# Nanobody variants against a SnoaL-like domain-containing protein

Target, a SnoaL-like domain-containing protein: MKFKKILMLVLSSLLATTSCEEPNKQQGEAITSQKVIIEQERKAILATLNNETKAAFQRDYEAWQTKWVHDPDITKIYLDFPENTFSESVGWNEISQFVKTFMEEHPETEPLPELLDEIEVRLYGNGAWVTYEQQDALRGRKRETRLMEKVNGEWKIAGMQTTIYGSETNETK

Starting nanobody, numbered sequentially rather than by an antibody scheme: QLQLVESGGGLVQAGGSMRLSCAASRNVSDMGLGWHRQAPGKQRELVAKIGLNSIYYADSVKGRFTISRDNTKNTVYLQMNSLKVEDTAVYYCAALDMKWPGDYWGQGTQVTVSS

Predicted complex (target, then binder):
């Protein structure tokens, strides 16, 4: 089902191009325009991720919730290898209730962290698979994954996973 | 606002012992707690941390330092034995939540080890 749709879109795009212009120049300009578009999408995704973090640290629930897709099948996963723990929230109701409760129990704002500026993005039409690494002073090495969806021209989070997997000396319990 | 307040620092002779305490202003039983230190001219480094299910020590302090926590008092401790001059630093208490990206830091307490 998912693979069939992607293939049909690619074939349809190729059949619609009937330019009489020189192929090499047309291809070069199309590739340059595609790279500009990809970079624009990457920057828009960065803005969503940084603004979601900003809203969370400022306890602005209303701004925070606009950065997420509100569907019953989105997920929020935390894996912590040093602590040997796993946690998963499935659906907007569970995810939003956790965040709302956290903000109520911890109402004081936090200093904003450094802005995220390095991400790997793989685009799939109106979807994106986003990954990045962070060295966290308190948590150790983290691998971050974000599933993104473009909804009405805006990138929103549809899934996330945080994996805490490294420290300099990790002892088994 | 979660506040962390360190105490117990001061001057001690090499070979001596010292215990640091860090009191949290609210419940921290579901948080990781730890100690970092920063010697003059050096970057802050992790010394020890105690999570929900794990304990970590930097190689330079293993066998000499012991981290512990008392969740009923919202307090984390660092027992430092067999102190060396190179242990001289400002010691910072830290707290983190696994499911939240923010960090909490104390203001630090000076530990000075004299030869």
């Amino acid at each position: 089902m998912k693979f069939k749709k992607i293939l049909m879109l690619v074939l349809s795009s190729l059949l619609a191009t009937t330019s009489c212009e020189e192929p090499n120049k047309q291809q070069g300009e199309a590739i340059t325009s595609q790279k500009v578009i990809i970079e624009q999408e990457r920057k828009a995704i960065l803005a969503t991720l940084n603004n979601e973090t900003k809203a969370a640290f400022q306890r602005d629930y209303e701004a925070w919730q606009t950065k997420w897709v509100h569907d019953p099948d989105i997920t929020k996963i935390y894996l912590d290898f040093p602590e040997n723990t796993f946690s998963e929230s499935v659906g907007w109701n569970e995810i939003s209730q956790f965040v709302k409760t956290f903000m109520e129990e911890h109402p004081e704002t936090e200093p904003l962290p450094e802005l995220l500026d390095e991400i790997e993005v793989r685009l799939y039409g109106n979807g994106a698979w986003v990954t990045y690494e962070q060295q966290d002073a308190l948590r150790g090495r983290k691998r971050e994954t974000r599933l993104m969806e473009k909804v009405n021209g805006e990138w929103k989070i549809a899934g996330m996973q945080t994996t805490i997997y490294g420290s300099e000396t990790n002892e088994t319990k | 606002q979660l506040q962390l307040v360190e105490s117990g620092g001061g001057l001690v002779q090499a070979g001596g012992s010292m215990r640091l305490s860090c009191a949290a202003s609210r419940n921290v039983s579901d948080m990781g707690l730890g100690w970092h230190r920063q010697a003059p001219g050096k970057q802050r480094e992790l010394v020890a941390k105690i999570g929900l299910n794990s304990i970590y020590y930097a190689d330079s302090v293993k066998g000499r330092f012991t981290i512990s926590r008392d969740n009923t008092k919202n307090t984390v401790y660092l027992q430092m034995n067999s102190l060396k001059v190179e242990d001289t630093a400002v010691y910072y208490c830290a707290a983190l939540d696994m499911k939240w990206p923010g960090d909490y830091w104390g203001q630090g307490t000076q530990v000075t080890v004299s030869s």

All structures and outcomes are computed predictions, and none has been checked by experiment.

## Lys99Ser

Binder Lys99, in CDR3, rests against target Tyr78 and Phe98, and its backbone hydrogen-bonds to Tyr78. The Lys99Ser variant's predicted affinity is far lower than that of the starting design, which is retained. No reliable binding pose emerges, possibly because serine is too short to reach the two aromatic rings.

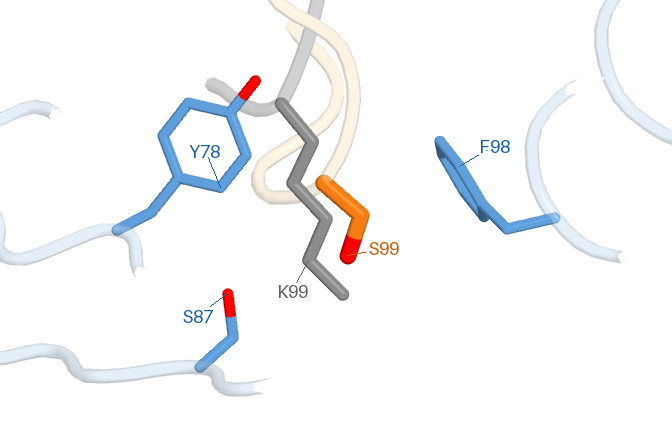
Lys99Ser near target Tyr78, Ser87 and Phe98, with the old side chain gray, the new one orange and target residues blue. Each close-up shows one of several predicted models, with close polar atoms joined by dashes; some don't hold up in repeat predictions, and the text doesn't count them.

## Lys49Gln/Asn53Gln/Trp100Gln

In the binder's CDR2, Lys49 hydrogen-bonds to the backbone of target Leu138, and Asn53 to target Glu83. In CDR3, Trp100 touches target Ala56 and Phe102 and hydrogen-bonds to Glu110 and, through its backbone, Arg139. After all three become glutamine, predicted affinity is much lower, and the edits are dropped. The complex is too uncertain to show new contacts, and no single edit can be blamed.

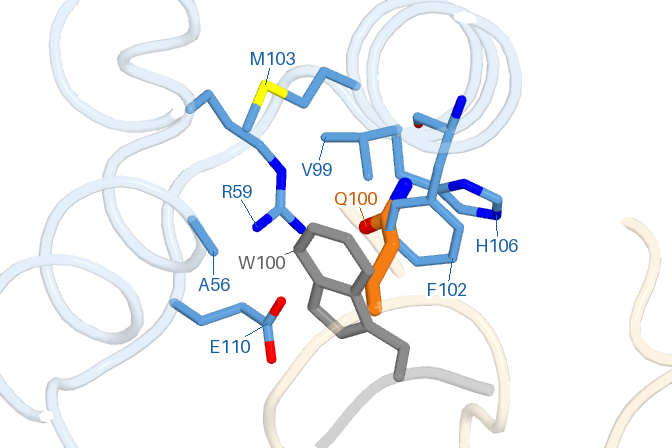
Trp100Gln, overlaid on the earlier pose, near target Ala56, Phe102 and Glu110.

## Asp103Lys

Binder Asp103, in CDR3, forms a salt bridge with target Arg139, touches Leu138 and lies near the like-charged Asp136. With Asp103Lys in place, the binder is predicted to fall far short of the starting design, so aspartate stays. The variant cannot be placed reliably. Reversing the charge probably turns attraction to Arg139 into repulsion, outweighing any relief near Asp136.

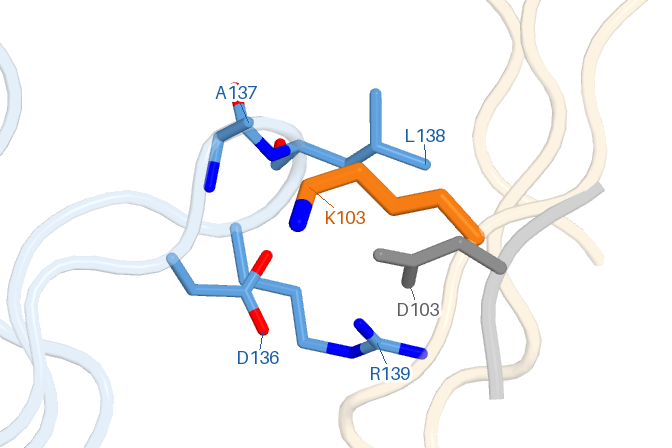
Asp103Lys, overlaid on the earlier pose, near target Asp136, Leu138 and Arg139.

## Lys49Trp/Gly51Tyr/Asn53Glu

Within CDR2, binder Lys49 bonds to the backbone of target Leu138, Gly51 grazes target Glu83, and Asn53 hydrogen-bonds to that glutamate. If these edits are made, the starting design is expected to remain much the better binder, and it is kept. No dependable pose results. Crowding by two large rings or repulsion between binder Glu53 and target Glu83 could contribute.

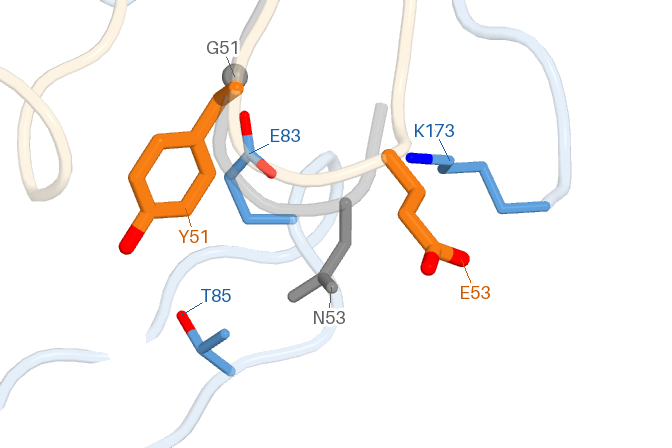
Asn53Glu and Gly51Tyr, overlaid on the earlier pose, near target Glu83, Thr85 and Lys173.

## Trp100Phe

The side chain of binder Trp100 lies against target Ala56 and Phe102 and hydrogen-bonds to Glu110. Swapped into the starting design, Trp100Phe impairs predicted binding and is not kept. Phenylalanine lacks the indole's hydrogen-bond donor, but without a trustworthy pose the contacts cannot show whether that matters.

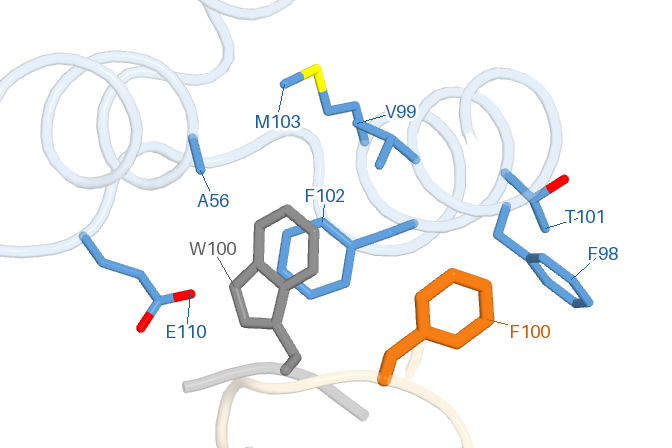
Trp100Phe near target Ala56, Phe102 and Glu110.

## Leu96Phe

Binder Leu96, in CDR3, sits against target Leu138 and Arg139. For Leu96Phe, the prediction is much better binding, and the variant becomes the best design so far.

Phe96 touches the same two residues, and its broad, flat ring may cover them more fully. Elsewhere, binder Tyr56 gains contact with target Ser167, while binder Ser54 loses its backbone bond to target Glu83 and binder Lys99 loosens from target Phe98.

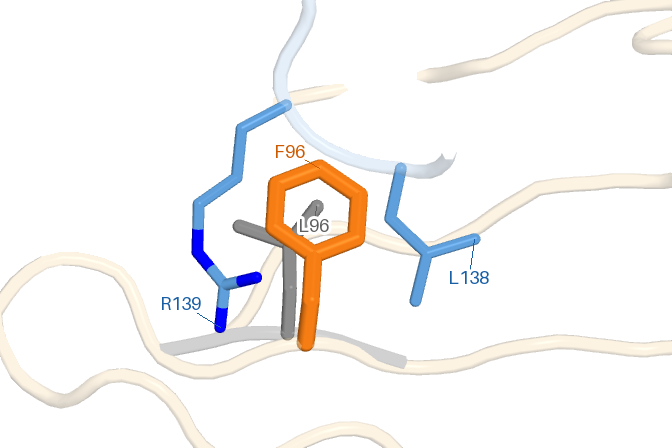
Leu96Phe beside target Leu138 and Arg139.

## Arg26Leu/Leu52Tyr/Trp100Arg

In the Leu96Phe design, Arg26 of CDR1 only brushes target His106, and the backbone of Leu52 in CDR2 bonds to target Glu83. Binder Trp100 contacts target Ala56, Val99, Phe102 and Met103 and bonds to Glu110 and Arg139. The variant's computed affinity is far below that of the best design so far, which stands. Its placement on the target is unresolved. A charged arginine may suit the largely nonpolar surroundings of position 100 poorly, although the other edits could also be responsible.

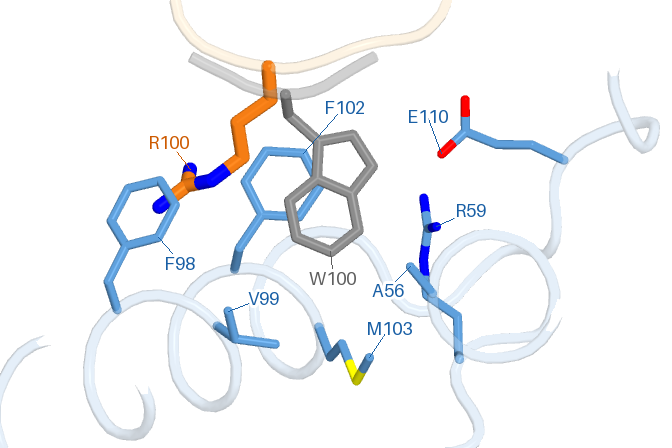
Trp100Arg, overlaid on the earlier pose, near target Ala56, Val99, Phe102, Met103 and Glu110.

## Asp30Lys/Asp97Pro/Lys99Gln

Binder Asp30, in CDR1, has no persistent target contact. In CDR3, Asp97 touches target Phe102 and bonds through its backbone to Arg139, while binder Lys99 now only skims target Lys76, Tyr78, Ser87 and Phe98. After the three edits, predicted affinity is higher, and all are carried forward.

Gln99 lies against Tyr78 and Phe98 and hydrogen-bonds to Ser87. Pro97 keeps the aspartate's contacts, and Lys30 still makes no steady ones. Binder Leu2 and Arg26 gain a backbone hydrogen bond and a salt bridge, respectively, with target Glu108. Glutamine's neutral amide may suit this partly aromatic site, and proline may stiffen the loop, but their contributions are not isolated.

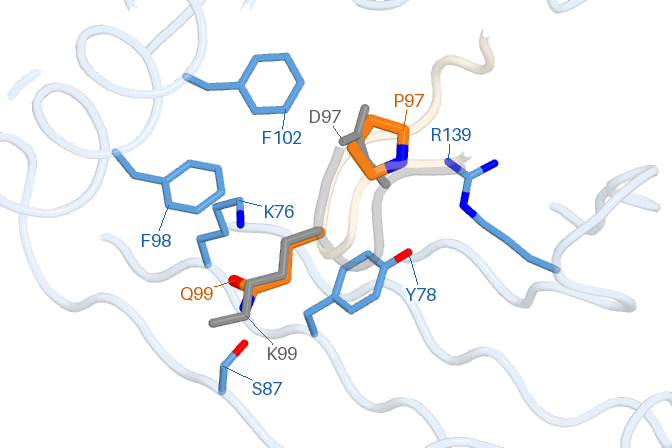
Lys99Gln and Asp97Pro near target Tyr78, Ser87, Phe98, Phe102 and Arg139.

## Trp100Val

Binder Trp100 now touches target Ala56, Val99 and Phe102 and still bonds to Glu110 and Arg139. With Trp100Val in place, the binder is predicted to outperform the best design so far, and replaces it.

Val100 meets target Phe98 and Phe102 and keeps the backbone bond to Arg139, so the indole's bond to Glu110 appears dispensable. The pose shifts: binder Lys49 and Ser54 gain hydrogen bonds to target Ser167 and Glu83, respectively, while binder Arg26 and His36 lose theirs to target His106 and Ala137. A compact nonpolar side chain may let the whole binder settle more favorably.

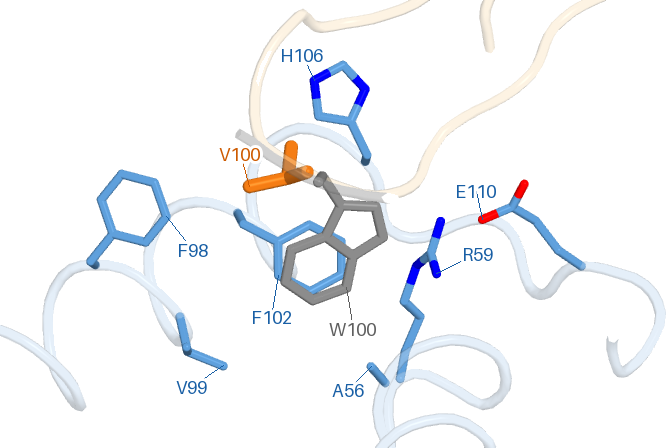
Trp100Val near target Ala56, Phe98, Phe102 and Glu110.

## Phe96Ile

Binder Phe96 covers target Leu138 and Arg139. If Phe96Ile is made, the best design so far is expected to remain the stronger binder by a wide margin, so phenylalanine stays.

Ile96 reaches the same residues, but the binder moves, separating its Lys49 from target Ser167 and breaking its Ser54 backbone bond to target Glu83. A side chain that branches next to the backbone probably cannot reproduce the ring's fit.

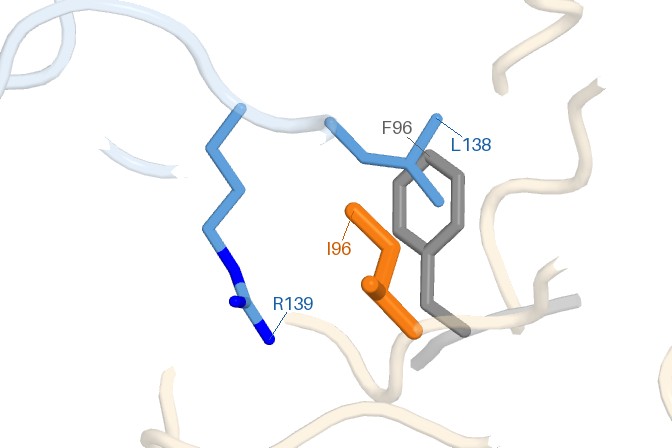
Phe96Ile beside target Leu138 and Arg139.

## Pro101Tyr

Binder Pro101, in CDR3, nestles against target Phe57 and Phe102. Introduced into the best design so far, Pro101Tyr weakens modelled binding and is discarded.

Tyr101 keeps both contacts and adds target Ala56 and a backbone bond to Arg139. However, binder Met98 loses its backbone bonds to target Tyr78 and Arg139, as does binder Ser54 to target Glu83. Proline may hold a loop shape that is worth more than the added contacts.

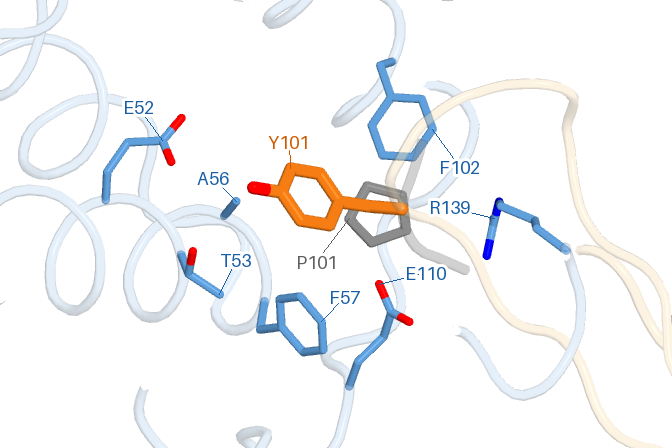
Pro101Tyr near target Ala56, Phe57, Phe102 and Arg139.

## Lys49Ser/Ser54Phe/Met98Val

Binder Lys49 hydrogen-bonds to the target backbone at Leu138, Arg139 and Ser167, and binder Ser54 to target Glu83. Binder Met98 touches Glu83 and makes backbone bonds to target Tyr78 and Arg139. For this combination, the prediction is worse binding than the best design so far, and it is set aside.

Ser49 has no lasting contact, Phe54 trades hydrogen bonds for packing against target Pro82 and Glu83, and Val98 scarcely reaches target Asp80 and Glu83. The lost hydrogen bonds plausibly explain the decline, though each edit's share is unknown.

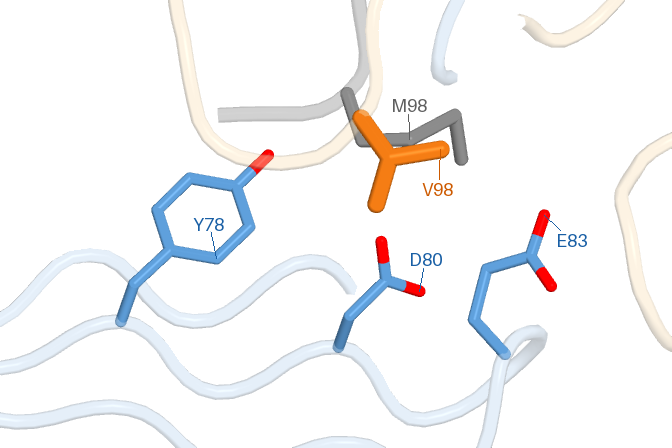
Met98Val near target Tyr78, Asp80 and Glu83.

## Val100Phe

Binder Val100 contacts target Phe98 and Phe102, with a backbone bond to Arg139. The Val100Phe variant's predicted affinity is lower than that of the best design so far, so valine is retained.

Phe100 keeps the Phe102 and Arg139 contacts but exchanges target Phe98 for Ala56 and Val99, much as tryptophan sat. Binder His36 loses contact with target Leu138, and binder Met98 its bond to Arg139. The larger ring may disturb the seating that valine allows.

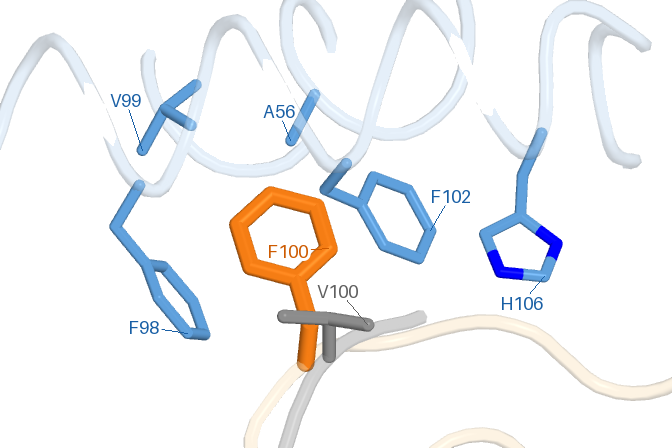
Val100Phe near target Ala56, Phe98, Val99 and Phe102.

## Lys49His/Phe96Met/Gly102Ser

Binder Lys49 bonds to the target backbone at Leu138, Arg139 and Ser167, and binder Phe96 lies on the first two. The backbone of Gly102, in CDR3, bonds to target Glu110. After these edits, computed affinity is far lower, and the best design so far is unchanged.

In an altered pose, His49 merely grazes target Glu83, Met96 retains the ring's partners, and Ser102 bonds to Glu110 and Arg139. Losing the lysine's bonds and the aromatic surface probably hurts, but the three effects cannot be separated.

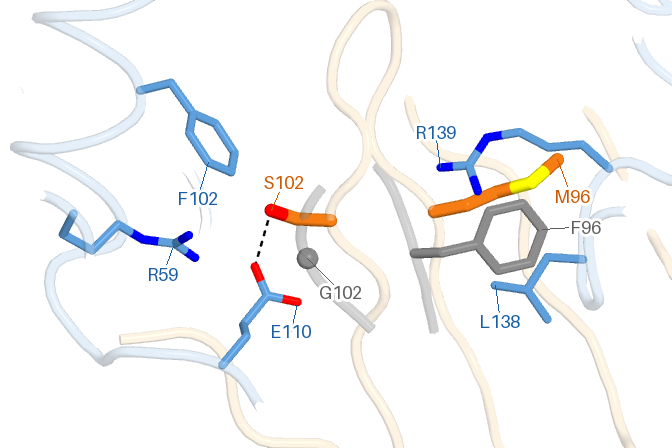
Gly102Ser and Phe96Met near target Glu110, Leu138 and Arg139.

## Phe96Val

The ring of binder Phe96 rests on target Leu138 and Arg139. With Phe96Val in place, the binder is predicted to fall far behind the best design so far, and the edit is rejected.

Val96 touches both residues, yet the binder repositions and loses the same Lys49 and Ser54 interactions as with isoleucine. Every residue tried at position 96 has the same partners, which suggests that size and shape make the difference.

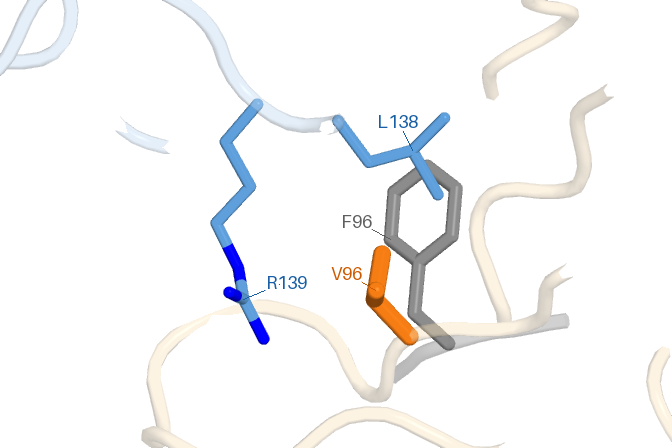
Phe96Val beside target Leu138 and Arg139.

## Asp30Lys/Leu96Phe/Asp97Pro/Lys99Gln/Trp100Val

The best design overall carries these five edits. Its interface is confidently modelled, and its predicted binding is far better than that of the starting design.

Final sequence: QLQLVESGGGLVQAGGSMRLSCAASRNVSKMGLGWHRQAPGKQRELVAKIGLNSIYYADSVKGRFTISRDNTKNTVYLQMNSLKVEDTAVYYCAAFPMQVPGDYWGQGTQVTVSS

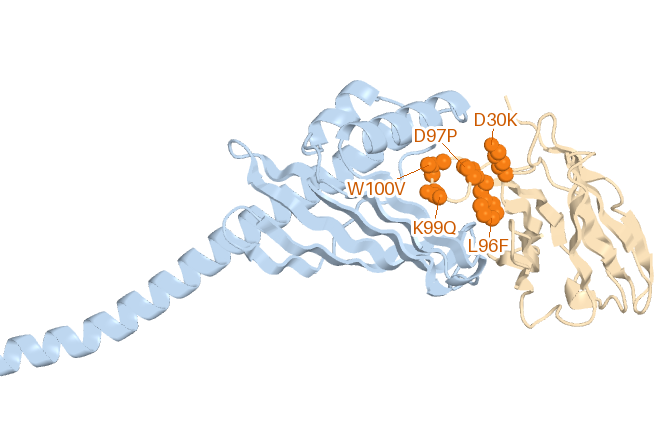
The final complex, with the target pale blue, the binder pale orange and side chains that differ from the start as orange spheres.

## What the target wants from a binder

The predictions favor an interface carried by CDR3. The clearest preferences are phenylalanine at binder position 96, over target Leu138 and Arg139, and compact, nonpolar valine at 100, against target Phe98 and Phe102. They also favor keeping binder Pro101 against target Phe57 and Phe102, and binder Asp103 paired with target Arg139. Binder Gln99 and Pro97 are supported only as a group with Lys30, which has no steady target contact.

CDR2 adds polar contacts, with binder Lys49 reaching the target backbone and residues 52 to 54 hydrogen-bonding to target Glu83. Preserving these and binder Met98 appears favorable, although the evidence comes only from combined edits.

In the binder, the predictions disfavor isoleucine or valine at 96, serine at 99, phenylalanine at 100, tyrosine at 101 and a positive charge at 103. Extra bulk is favored at 96 but not at 100 or 101, where added local contacts come with losses elsewhere in the interface.